Engineer: The binder covers a mostly helical surface of a predicted redox protein from Thermoproteaceae, annotated as a regulator of disulfide bond formation.

The target is: MEVYKTIKISGAHCLSPIELKRAIDEVPVGGILEVLTNDACARDDIPAWCRFTKNQLLSFEEVGDGWMRFLIRRTR

The starting antibody Fv is: VH: EVQLVESGAEVKKPGSSVKVSCKASGYTFSSSVIHWVRQAPGQGLEWMGGILTIFDLIYYAQKFQGRVTITADESTSTAYMELSSLRSEDTAVYYCARSHWSRHPAMGVWGQGTTVTVSS VL: QSALTQPASVSGSLGQSVTISCTGTSSDVGGGGGFSWYQQHPGKAPNLMIYEDKRPSGVSNRFSGSKSGNTASLTISGLQAEDEADYYCSSETDTMQQVFGGGTKLTVL

In silico complex, binder last:
Amino acid sequence: MEVYKTIKISGAHCLSPIELKRAIDEVPVGGILEVLTNDACARDDIPAWCRFTKNQLLSFEEVGDGWMRFLIRRTR
Amino acid sequence: EVQLVESGAEVKKPGSSVKVSCKASGYTFSSSVIHWVRQAPGQGLEWMGGILTIFDLIYYAQKFQGRVTITADESTSTAYMELSSLRSEDTAVYYCARSHWSRHPAMGVWGQGTTVTVSS
Amino acid sequence: QSALTQPASVSGSLGQSVTISCTGTSSDVGGGGGFSWYQQHPGKAPNLMIYEDKRPSGVSNRFSGSKSGNTASLTISGLQAEDEADYYCSSETDTMQQVFGGGTKLTVL
């Protein structure tokens, strides 16, 4: 899958839905946003955000040292 | 600790409106979903809608679409539910309830309920 | 209309176990939020007892939850008189609606 934009968020604070919205708004409809984060909240927050905003969660994987990788397709 | 305090009981005439308030304390209002659930006498629980202030999103149950308005004021940590065009079957206890928007989506905190009586 | 099906009533004797079922369609449970269970005594607000298989702080370990397919179960072991109440299950639909079962009246004999 070809990624249009990657964001990396590190820290102990929970990821803001506003940050995800800003990132996805820069991605054209149908494009893919990659999110790399070690924020433990993201495990629940990103899938929930995708559900409420109707963007498609394409994949989730744990990539070591507490880091996670999400691929999100912008549908709207 | 974590509390939801609702406004007092109301007696209303058919055709009027009622606005119930729900003040939250003891947690971050912006991470909350505030739900409105009613229960007519002798009946079960009925979800009316909810507000996710973090997304500026409001969801209404289809049954109440057009008659219910849900709002929130973050500066006072207060949610409101207004039900218009009241009928006798709207006589019920109206609860507000709080869930976390993502991590604990169950309604873990409830107000004590606001009794609304609609009679002529 | 209730989207989740619960038995209208169940009963059990002091010290025994009882299980209350809750069944929905795929649409009824399609929101991904899992099942939750609420206890309501007369004149009181509902109280969350179980979310999926987890108990909130302060809820007795006599309460447990499980799920198989679109059916959730609440099991109450070691029945006590105070367990006599109405019990509601809840889930989120695939259109992000919250739905409740019709409720189950538990009678402790």
């Amino acid at each position: 899958m070809e990624v249009y934009k990657t964001i990396k968020i590190s820290g102990a604070h929970c990821l803001s839905p506003i940050e995800l919205k800003r990132a996805i708004d820069e991605v054209p409809v149908g494009g893919i946003l990659e999110v790399l984060t070690n924020d433990a909240c993201a495990r629940d927050d990103i899938p929930a955000w995708c559900r409420f905003t109707k963007n498609q969660l394409l994949s989730f994987e744990e990539v070591g040292d507490g880091w996670m990788r999400f691929l999100i397709r912008r549908t709207r | 600790e974590v509390q939801l305090v609702e406004s007092g009981a109301e007696v209303k005439k058919p055709g009027s409106s009622v606005k119930v308030s729900c003040k939250a304390s003891g947690y971050t209002f912006s991470s909350s979903v505030i739900h409105w659930v009613r229960q007519a006498p002798g009946q079960g629980l009925e979800w009316m809608g909810g507000i996710l202030t973090i997304f500026d999103l409001i969801y209404y149950a289809q049954k109440f679409q057009g008659r219910v308005t849900i709002t929130a004021d973050e500066s006072t940590s207060t949610a409101y539910m207004e039900l218009s065009s009241l009928r006798s079957e709207d006589t019920a206890v109206y609860y507000c309830a709080r869930s976390h928007w993502s991590r604990h989506p169950a309604m873990g905190v409830w107000g004590q309920g606001t009794t609304v009586t609609v009679s002529s | 209309q209730s989207a989740l099906t619960q038995p209208a009533s169940v009963s059990g004797s002091l010290g025994q176990s009882v299980t209350i079922s809750c069944t929905g369609t795929s649409s009824d449970v399609g929101g991904g939020g899992g099942f939750s269970w609420y206890q309501q005594h007369p004149g009181k607000a509902p109280n969350l007892m179980i979310y999926e298989d987890k108990r909130p702080s302060g809820v007795s370990n006599r309460f447990s939850g499980s799920k198989s397919g679109n059916t959730a179960s609440l099991t109450i072991s070691g029945l006590q008189a105070e367990d006599e109440a109405d019990y509601y299950c809840s889930s989120e639909t695939d259109t992000m609606q919250q739905v409740f079962g019709g409720g189950t009246k538990l009678t402790v004999l």

Numbering is sequential along each chain.

Analyst: That surface has a hydrophobic patch, target Pro17, Trp49 and Phe52, beside the target's charged Asp44, Asp45 and Arg51. Every structure and binding outcome here is computed, not measured.

Engineer: Take phenylalanine in place of heavy-chain Leu57, which touches target Phe52, and arginine in place of heavy-chain Trp101, which spans target Pro17, Asp45, Ala48, Trp49 and Phe52. Characterise the outcome.

Analyst: Impaired binding is predicted, with no reliable pose. Arginine probably cannot replace a broad ring on a largely nonpolar surface, though either replacement could be responsible.

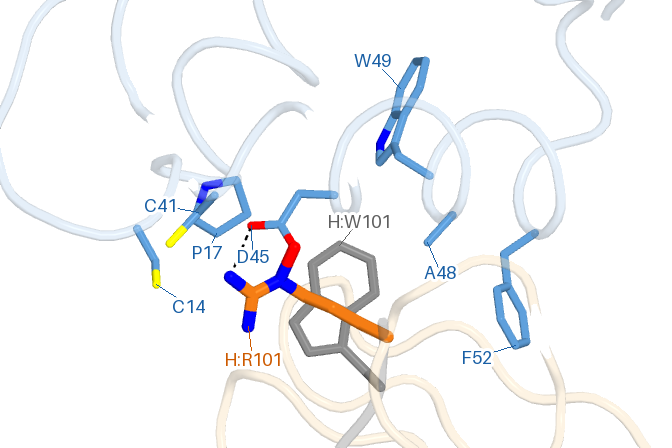
Arginine (orange) in place of heavy-chain Trp101 (gray), with target residues including Pro17, Asp45 and Trp49 in blue. In every panel, a dashed line is a polar contact in that particular model; the text follows the consensus of the predictions, so the two can differ.

Engineer: How does binding change with glycine in place of heavy-chain Phe55 and valine in place of heavy-chain Leu57? The phenylalanine rests on target Pro17 and Trp49, the leucine on target Phe52.

Analyst: The pair erodes predicted binding, and the binder's placement becomes uncertain. Both replacements remove nonpolar bulk, plausibly leaving the patch poorly covered.

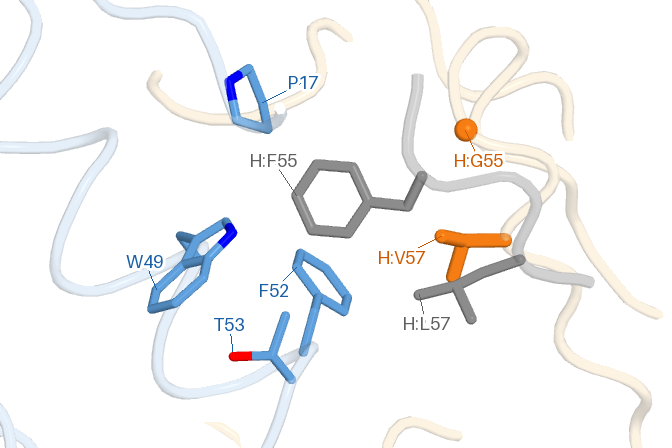
Glycine and valine in place of heavy-chain Phe55 and Leu57, overlaid on the parent pose near target Pro17, Trp49 and Phe52.

Engineer: Consider phenylalanine in place of heavy-chain Leu57, against target Phe52, with proline in place of heavy-chain Ser102, which hydrogen-bonds to target Asp45. Gain or loss?

Analyst: Seemingly a loss, as modelled, and no dependable pose emerges. Proline cannot donate that hydrogen bond and may distort the loop, but its effect is not isolated.

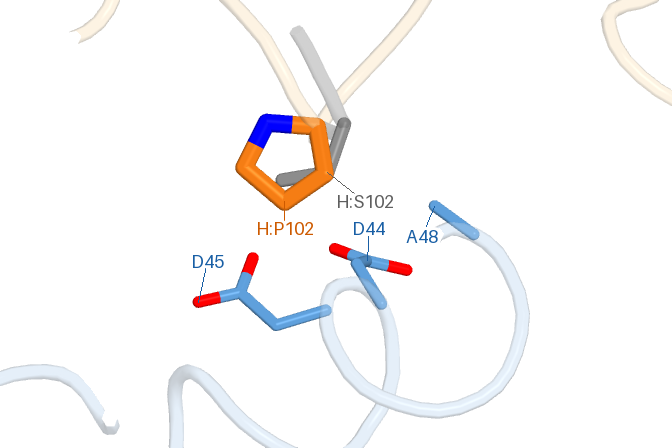
Proline in place of heavy-chain Ser102, overlaid on the parent pose near target Asp44 and Asp45.

Engineer: Keep or toss leucine in place of heavy-chain Phe55, with isoleucine in place of light-chain Met96? The phenylalanine meets target Pro17 and Trp49, the methionine target Arg51 and Phe52.

Analyst: Keep; predicted binding improves, and this becomes the parent sequence. Heavy-chain Leu55 contacts target Pro17, Ile18 and Lys21, heavy-chain Leu57 gains target Thr53, and the isoleucine retains methionine's partners. Leucine may fit that helix better than a flat ring, though the replacements share the result.

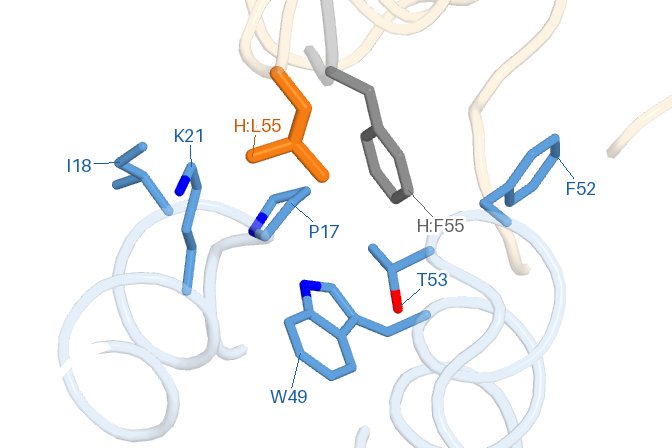
Leucine in place of heavy-chain Phe55, with target Pro17, Ile18, Lys21 and Trp49.

Engineer: Heavy-chain Trp101 now covers target Pro17, Asp45, Ala48 and Trp49, while heavy-chain Arg103 touches target Cys14 and Cys41 and salt-bridges target Asp45. Does lysine in place of that tryptophan, with asparagine in place of that arginine, help or hurt?

Analyst: It hurts predicted binding badly, leaving no trustworthy pose. Losing aromatic packing and a salt bridge together is the likely cost.

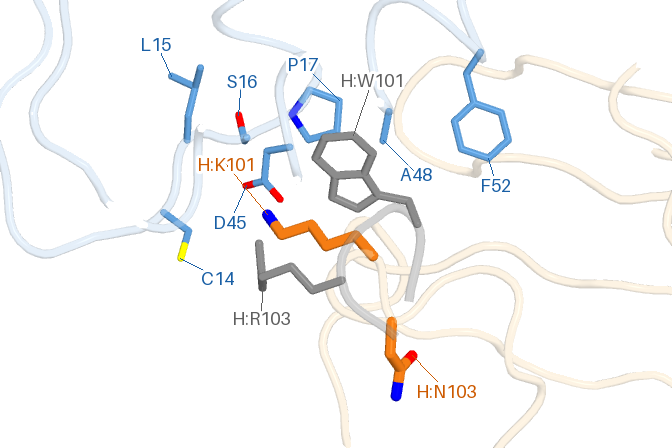
Lysine and asparagine in place of heavy-chain Trp101 and Arg103, overlaid on the parent pose near target Pro17 and Asp45.

Engineer: From those same contacts, characterise asparagine in place of heavy-chain Trp101 with lysine in place of heavy-chain Arg103.

Analyst: Severely impaired binding is predicted, and the complex is unresolved. Lysine preserves the positive charge, so I suspect the small, polar asparagine, without being able to separate them.

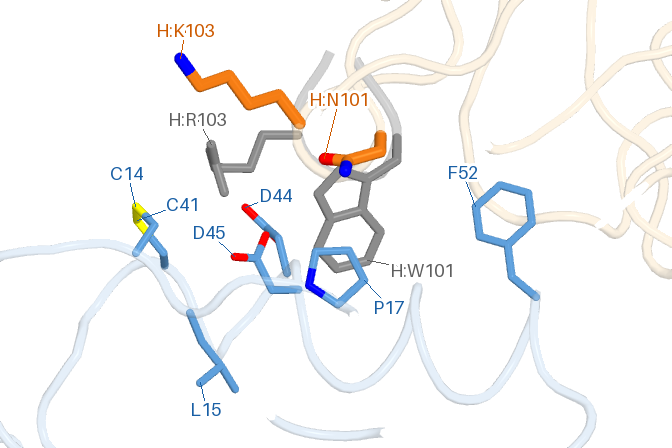
Asparagine and lysine in place of heavy-chain Trp101 and Arg103, overlaid on the parent pose near target Pro17, Asp44 and Asp45.

Engineer: Briefly explain the effect of glutamate in place of light-chain Gly32, which has no stable contact, and methionine in place of light-chain Ile96, which touches target Arg51 and Phe52.

Analyst: They leave predicted binding about as is, so the parent sequence stays. Glutamate finds no lasting partner, methionine keeps isoleucine's, and heavy-chain Val33 gains target Phe52. Methionine's apparently harmless return suggests heavy-chain Leu55 drives the earlier gain.

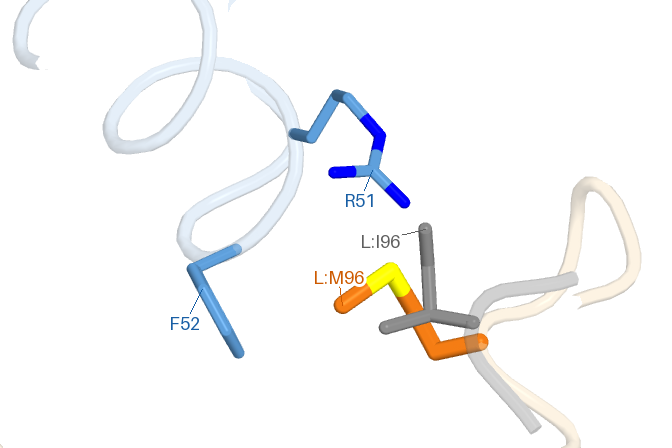
Methionine in place of light-chain Ile96, with target Arg51 and Phe52.

Engineer: Heavy-chain Tyr59 lies against target Phe52 and hydrogen-bonds to its backbone; heavy-chain Ser102 bonds to target Asp45. Is phenylalanine in place of the tyrosine, with arginine in place of the serine, a gain or a loss?

Analyst: A predicted loss, with no convincing pose. Both hydroxyls disappear and arginine may crowd the loop; either replacement could explain it.

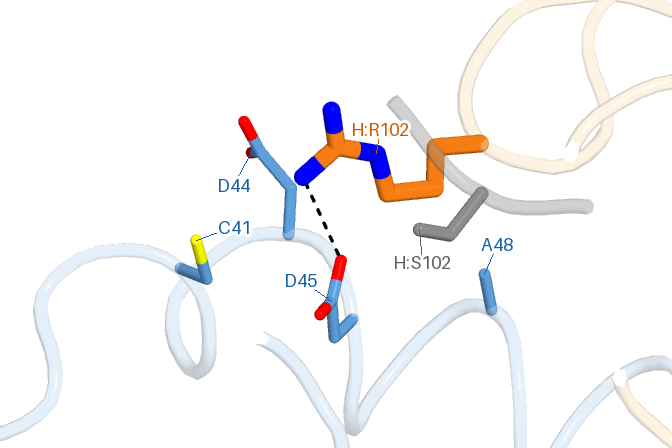
Arginine in place of heavy-chain Ser102, with target Asp44, Asp45 and Ala48.

Engineer: Serine in place of heavy-chain Tyr59, that partner of target Phe52, plus histidine in place of light-chain Gly32, which lacks a steady partner: keep or toss?

Analyst: Toss; computed binding worsens sharply, and the binder cannot be placed reliably. Serine is probably too short to supply tyrosine's packing or hydrogen bond, though histidine may contribute.

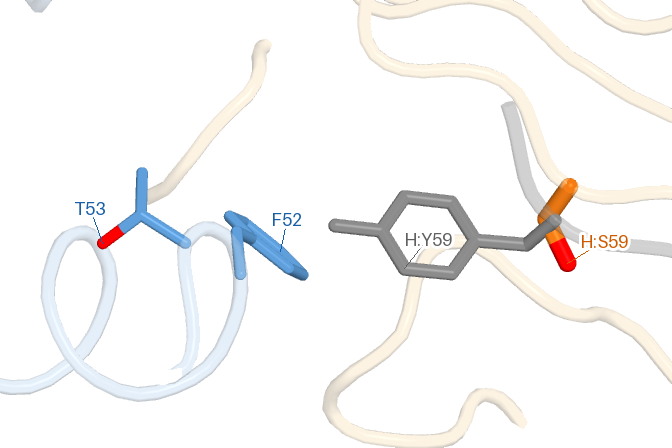
Serine in place of heavy-chain Tyr59, with target Phe52 and Thr53.

Engineer: Does isoleucine in place of heavy-chain Trp101, alone, help or hurt? The ring covers target Pro17, Asp45, Ala48 and Trp49.

Analyst: It hurts predicted binding. Isoleucine reaches only target Phe52, although heavy-chain Ser102 picks up target Asp44. Being hydrophobic is apparently insufficient here without tryptophan's breadth.

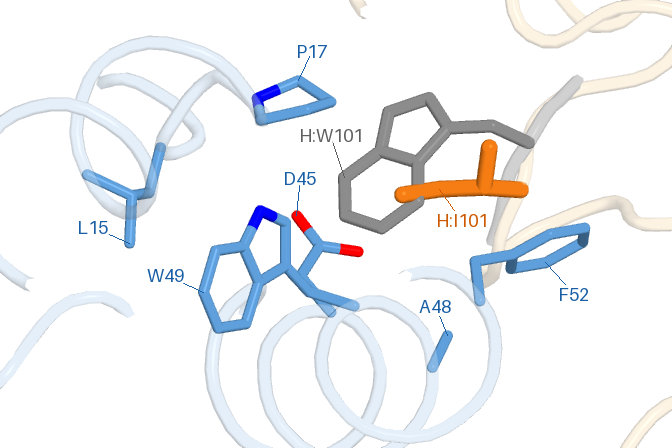
Isoleucine in place of heavy-chain Trp101, with target Pro17, Asp45, Trp49 and Phe52.

Engineer: Characterise the design with glutamate in place of heavy-chain Leu52, which leans on target Phe52.

Analyst: Greatly impaired binding is predicted, without a credible pose. Burying a negative charge against a nonpolar ring probably costs too much hydration.

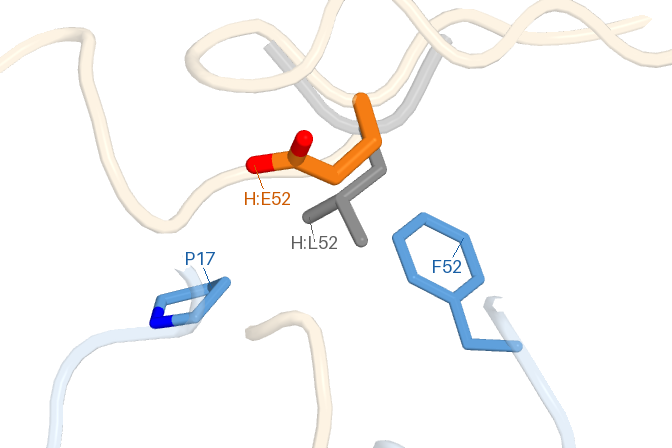
Glutamate in place of heavy-chain Leu52, with target Pro17 and Phe52.

Engineer: How does binding change with phenylalanine in place of heavy-chain Leu52, against target Phe52, and aspartate in place of light-chain Gly32, which has no regular contact?

Analyst: The pair boosts predicted binding and enters the parent sequence. The new ring touches both target Pro17 and Phe52, and heavy-chain Val33 also reaches target Phe52. Aspartate has no steady contact in this design, so fuller hydrophobic packing is the likelier, though unisolated, cause.

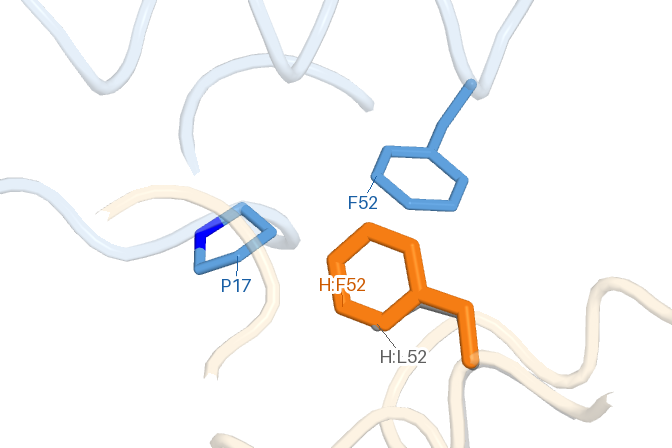
Phenylalanine in place of heavy-chain Leu52, with target Pro17 and Phe52.

Engineer: Is proline in place of light-chain Ile96, which contacts target Arg51 and Phe52, a gain or a loss?

Analyst: Seemingly a gain in the predictions, and it joins the parent sequence. Proline touches only target Phe52, but light-chain Asp94 gains a salt bridge to target Lys54, light-chain Thr95 meets target Arg51, and heavy-chain Ser102 hydrogen-bonds to target Asp44's backbone. Light-chain Glu92 loses its bridge to target Arg51, while heavy-chain Ile54 and Leu57 release target Ile18 and Phe52, respectively. Proline may stiffen the loop in a shape that suits its neighbours.

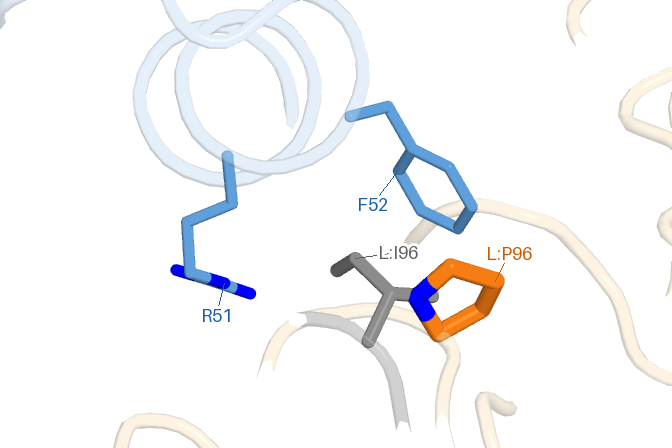
Proline in place of light-chain Ile96, with target Arg51 and Phe52.

Engineer: Heavy-chain Arg103 now salt-bridges target Asp44, and light-chain Asp32 does likewise with target Arg51. Histidine in place of heavy-chain Arg103, with valine in place of light-chain Asp32: keep or toss?

Analyst: Toss; modelled binding is far worse. Histidine holds no stable contact, and valine touches target Arg51 without pairing charges. Heavy-chain Trp101 loses target Phe52, which it touches in the parent sequence, although heavy-chain His104 gains it. Removing both salt bridges is the probable cause.

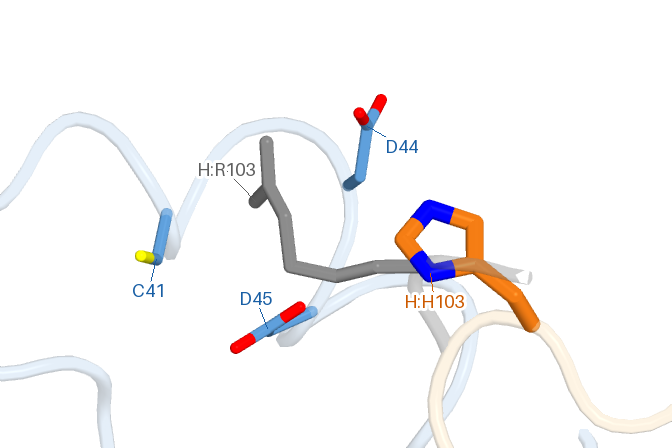
Histidine in place of heavy-chain Arg103, with target Cys41, Asp44 and Asp45.

Engineer: Take leucine in place of heavy-chain Phe52, which covers target Pro17 and Phe52, and serine in place of light-chain Thr95, which touches target Arg51 and Phe52 and hydrogen-bonds through its backbone to target Lys54. Does that help or hurt?

Analyst: It hurts predicted binding greatly. Leucine loses target Pro17; serine keeps target Phe52 and hydrogen-bonds to target Arg51, but drops target Lys54. Heavy-chain Trp101 also leaves target Phe52. The smaller side chains may jointly loosen the interface.

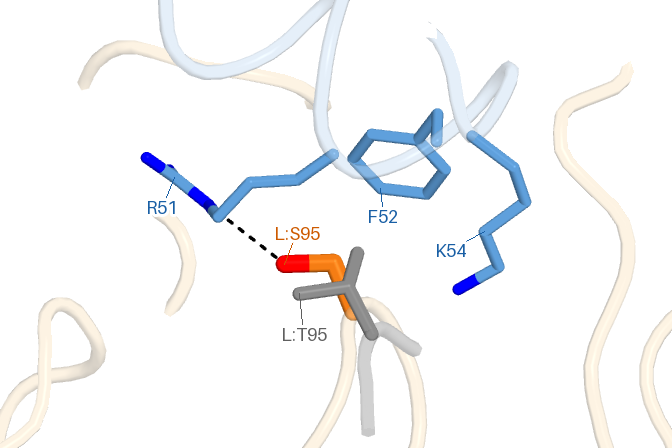
Serine in place of light-chain Thr95, with target Arg51, Phe52 and Lys54.

Engineer: Characterise lysine in place of heavy-chain Arg103 with tyrosine in place of light-chain Asp32. The old residues salt-bridge target Asp44 and Arg51, respectively.

Analyst: Essentially unchanged binding is predicted, so the parent sequence stands. Lysine only grazes target Cys14 and Cys41, while tyrosine lies against target Arg51 and hydrogen-bonds to it. Those salt bridges therefore look replaceable, perhaps when a positive charge and a polar partner for target Arg51 remain, which histidine and valine would not provide.

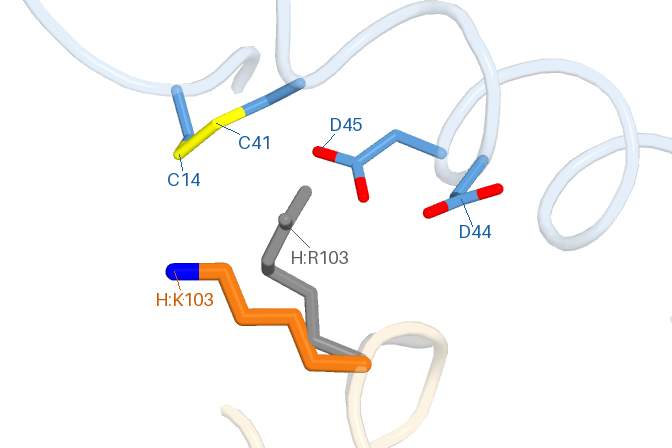
Lysine in place of heavy-chain Arg103, with target Cys14, Cys41 and Asp44.

Engineer: How does aspartate in place of light-chain Thr95 change binding? Threonine contacts target Arg51, Phe52 and Lys54.

Analyst: It erodes predicted binding. Aspartate salt-bridges target Lys54, but light-chain Asp94 loses that bridge and threonine's packing disappears. Target Phe52 gains heavy-chain Leu57 and loses heavy-chain Trp101. The design seems to sacrifice packing merely to relocate a charge pair.

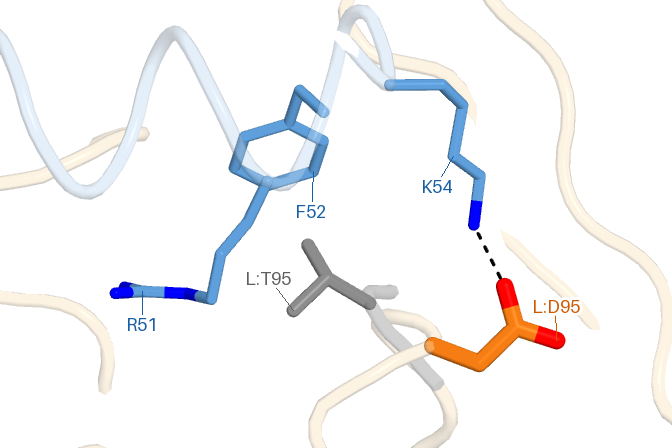
Aspartate in place of light-chain Thr95, with target Arg51, Phe52 and Lys54.

Engineer: Which design ranks highest?

Analyst: The one carrying heavy-chain Phe52 and Leu55 with light-chain Asp32 and Pro96, predicted to bind far better than the start.

Its sequence is: VH: EVQLVESGAEVKKPGSSVKVSCKASGYTFSSSVIHWVRQAPGQGLEWMGGIFTILDLIYYAQKFQGRVTITADESTSTAYMELSSLRSEDTAVYYCARSHWSRHPAMGVWGQGTTVTVSS VL: QSALTQPASVSGSLGQSVTISCTGTSSDVGGDGGFSWYQQHPGKAPNLMIYEDKRPSGVSNRFSGSKSGNTASLTISGLQAEDEADYYCSSETDTPQQVFGGGTKLTVL

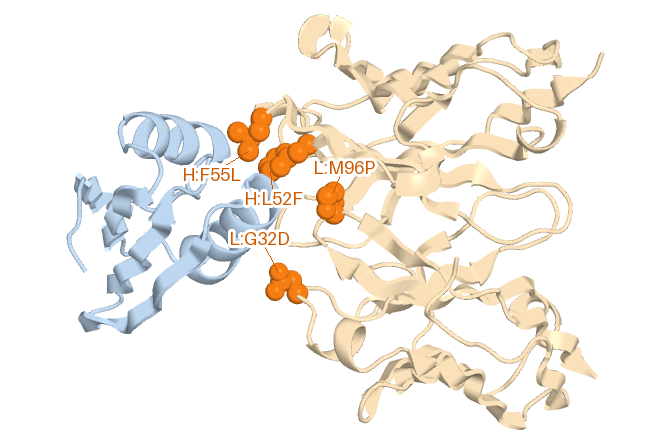
The whole final complex, target pale blue and binder pale orange, with side chains that differ from the start as orange spheres.

Engineer: What does this target want from a binder?

Analyst: The predictions favor broad nonpolar coverage around target Pro17 and Phe52, from heavy-chain Trp101, Phe52, Leu55 and Tyr59, with light-chain Thr95 and a rigid Pro96 alongside. At the polar edges they favor a small hydrogen-bond donor at heavy-chain 102 and a positive side chain at heavy-chain 103 near target Asp44 and Asp45. Light-chain Asp94 suits target Lys54, and aspartate or tyrosine at light-chain 32 appears to suit target Arg51. Several of these preferences rest on paired replacements or contacts alone. The clearest things to avoid are a negative charge at heavy-chain 52 or light-chain 95, and giving up the broad ring at heavy-chain 101.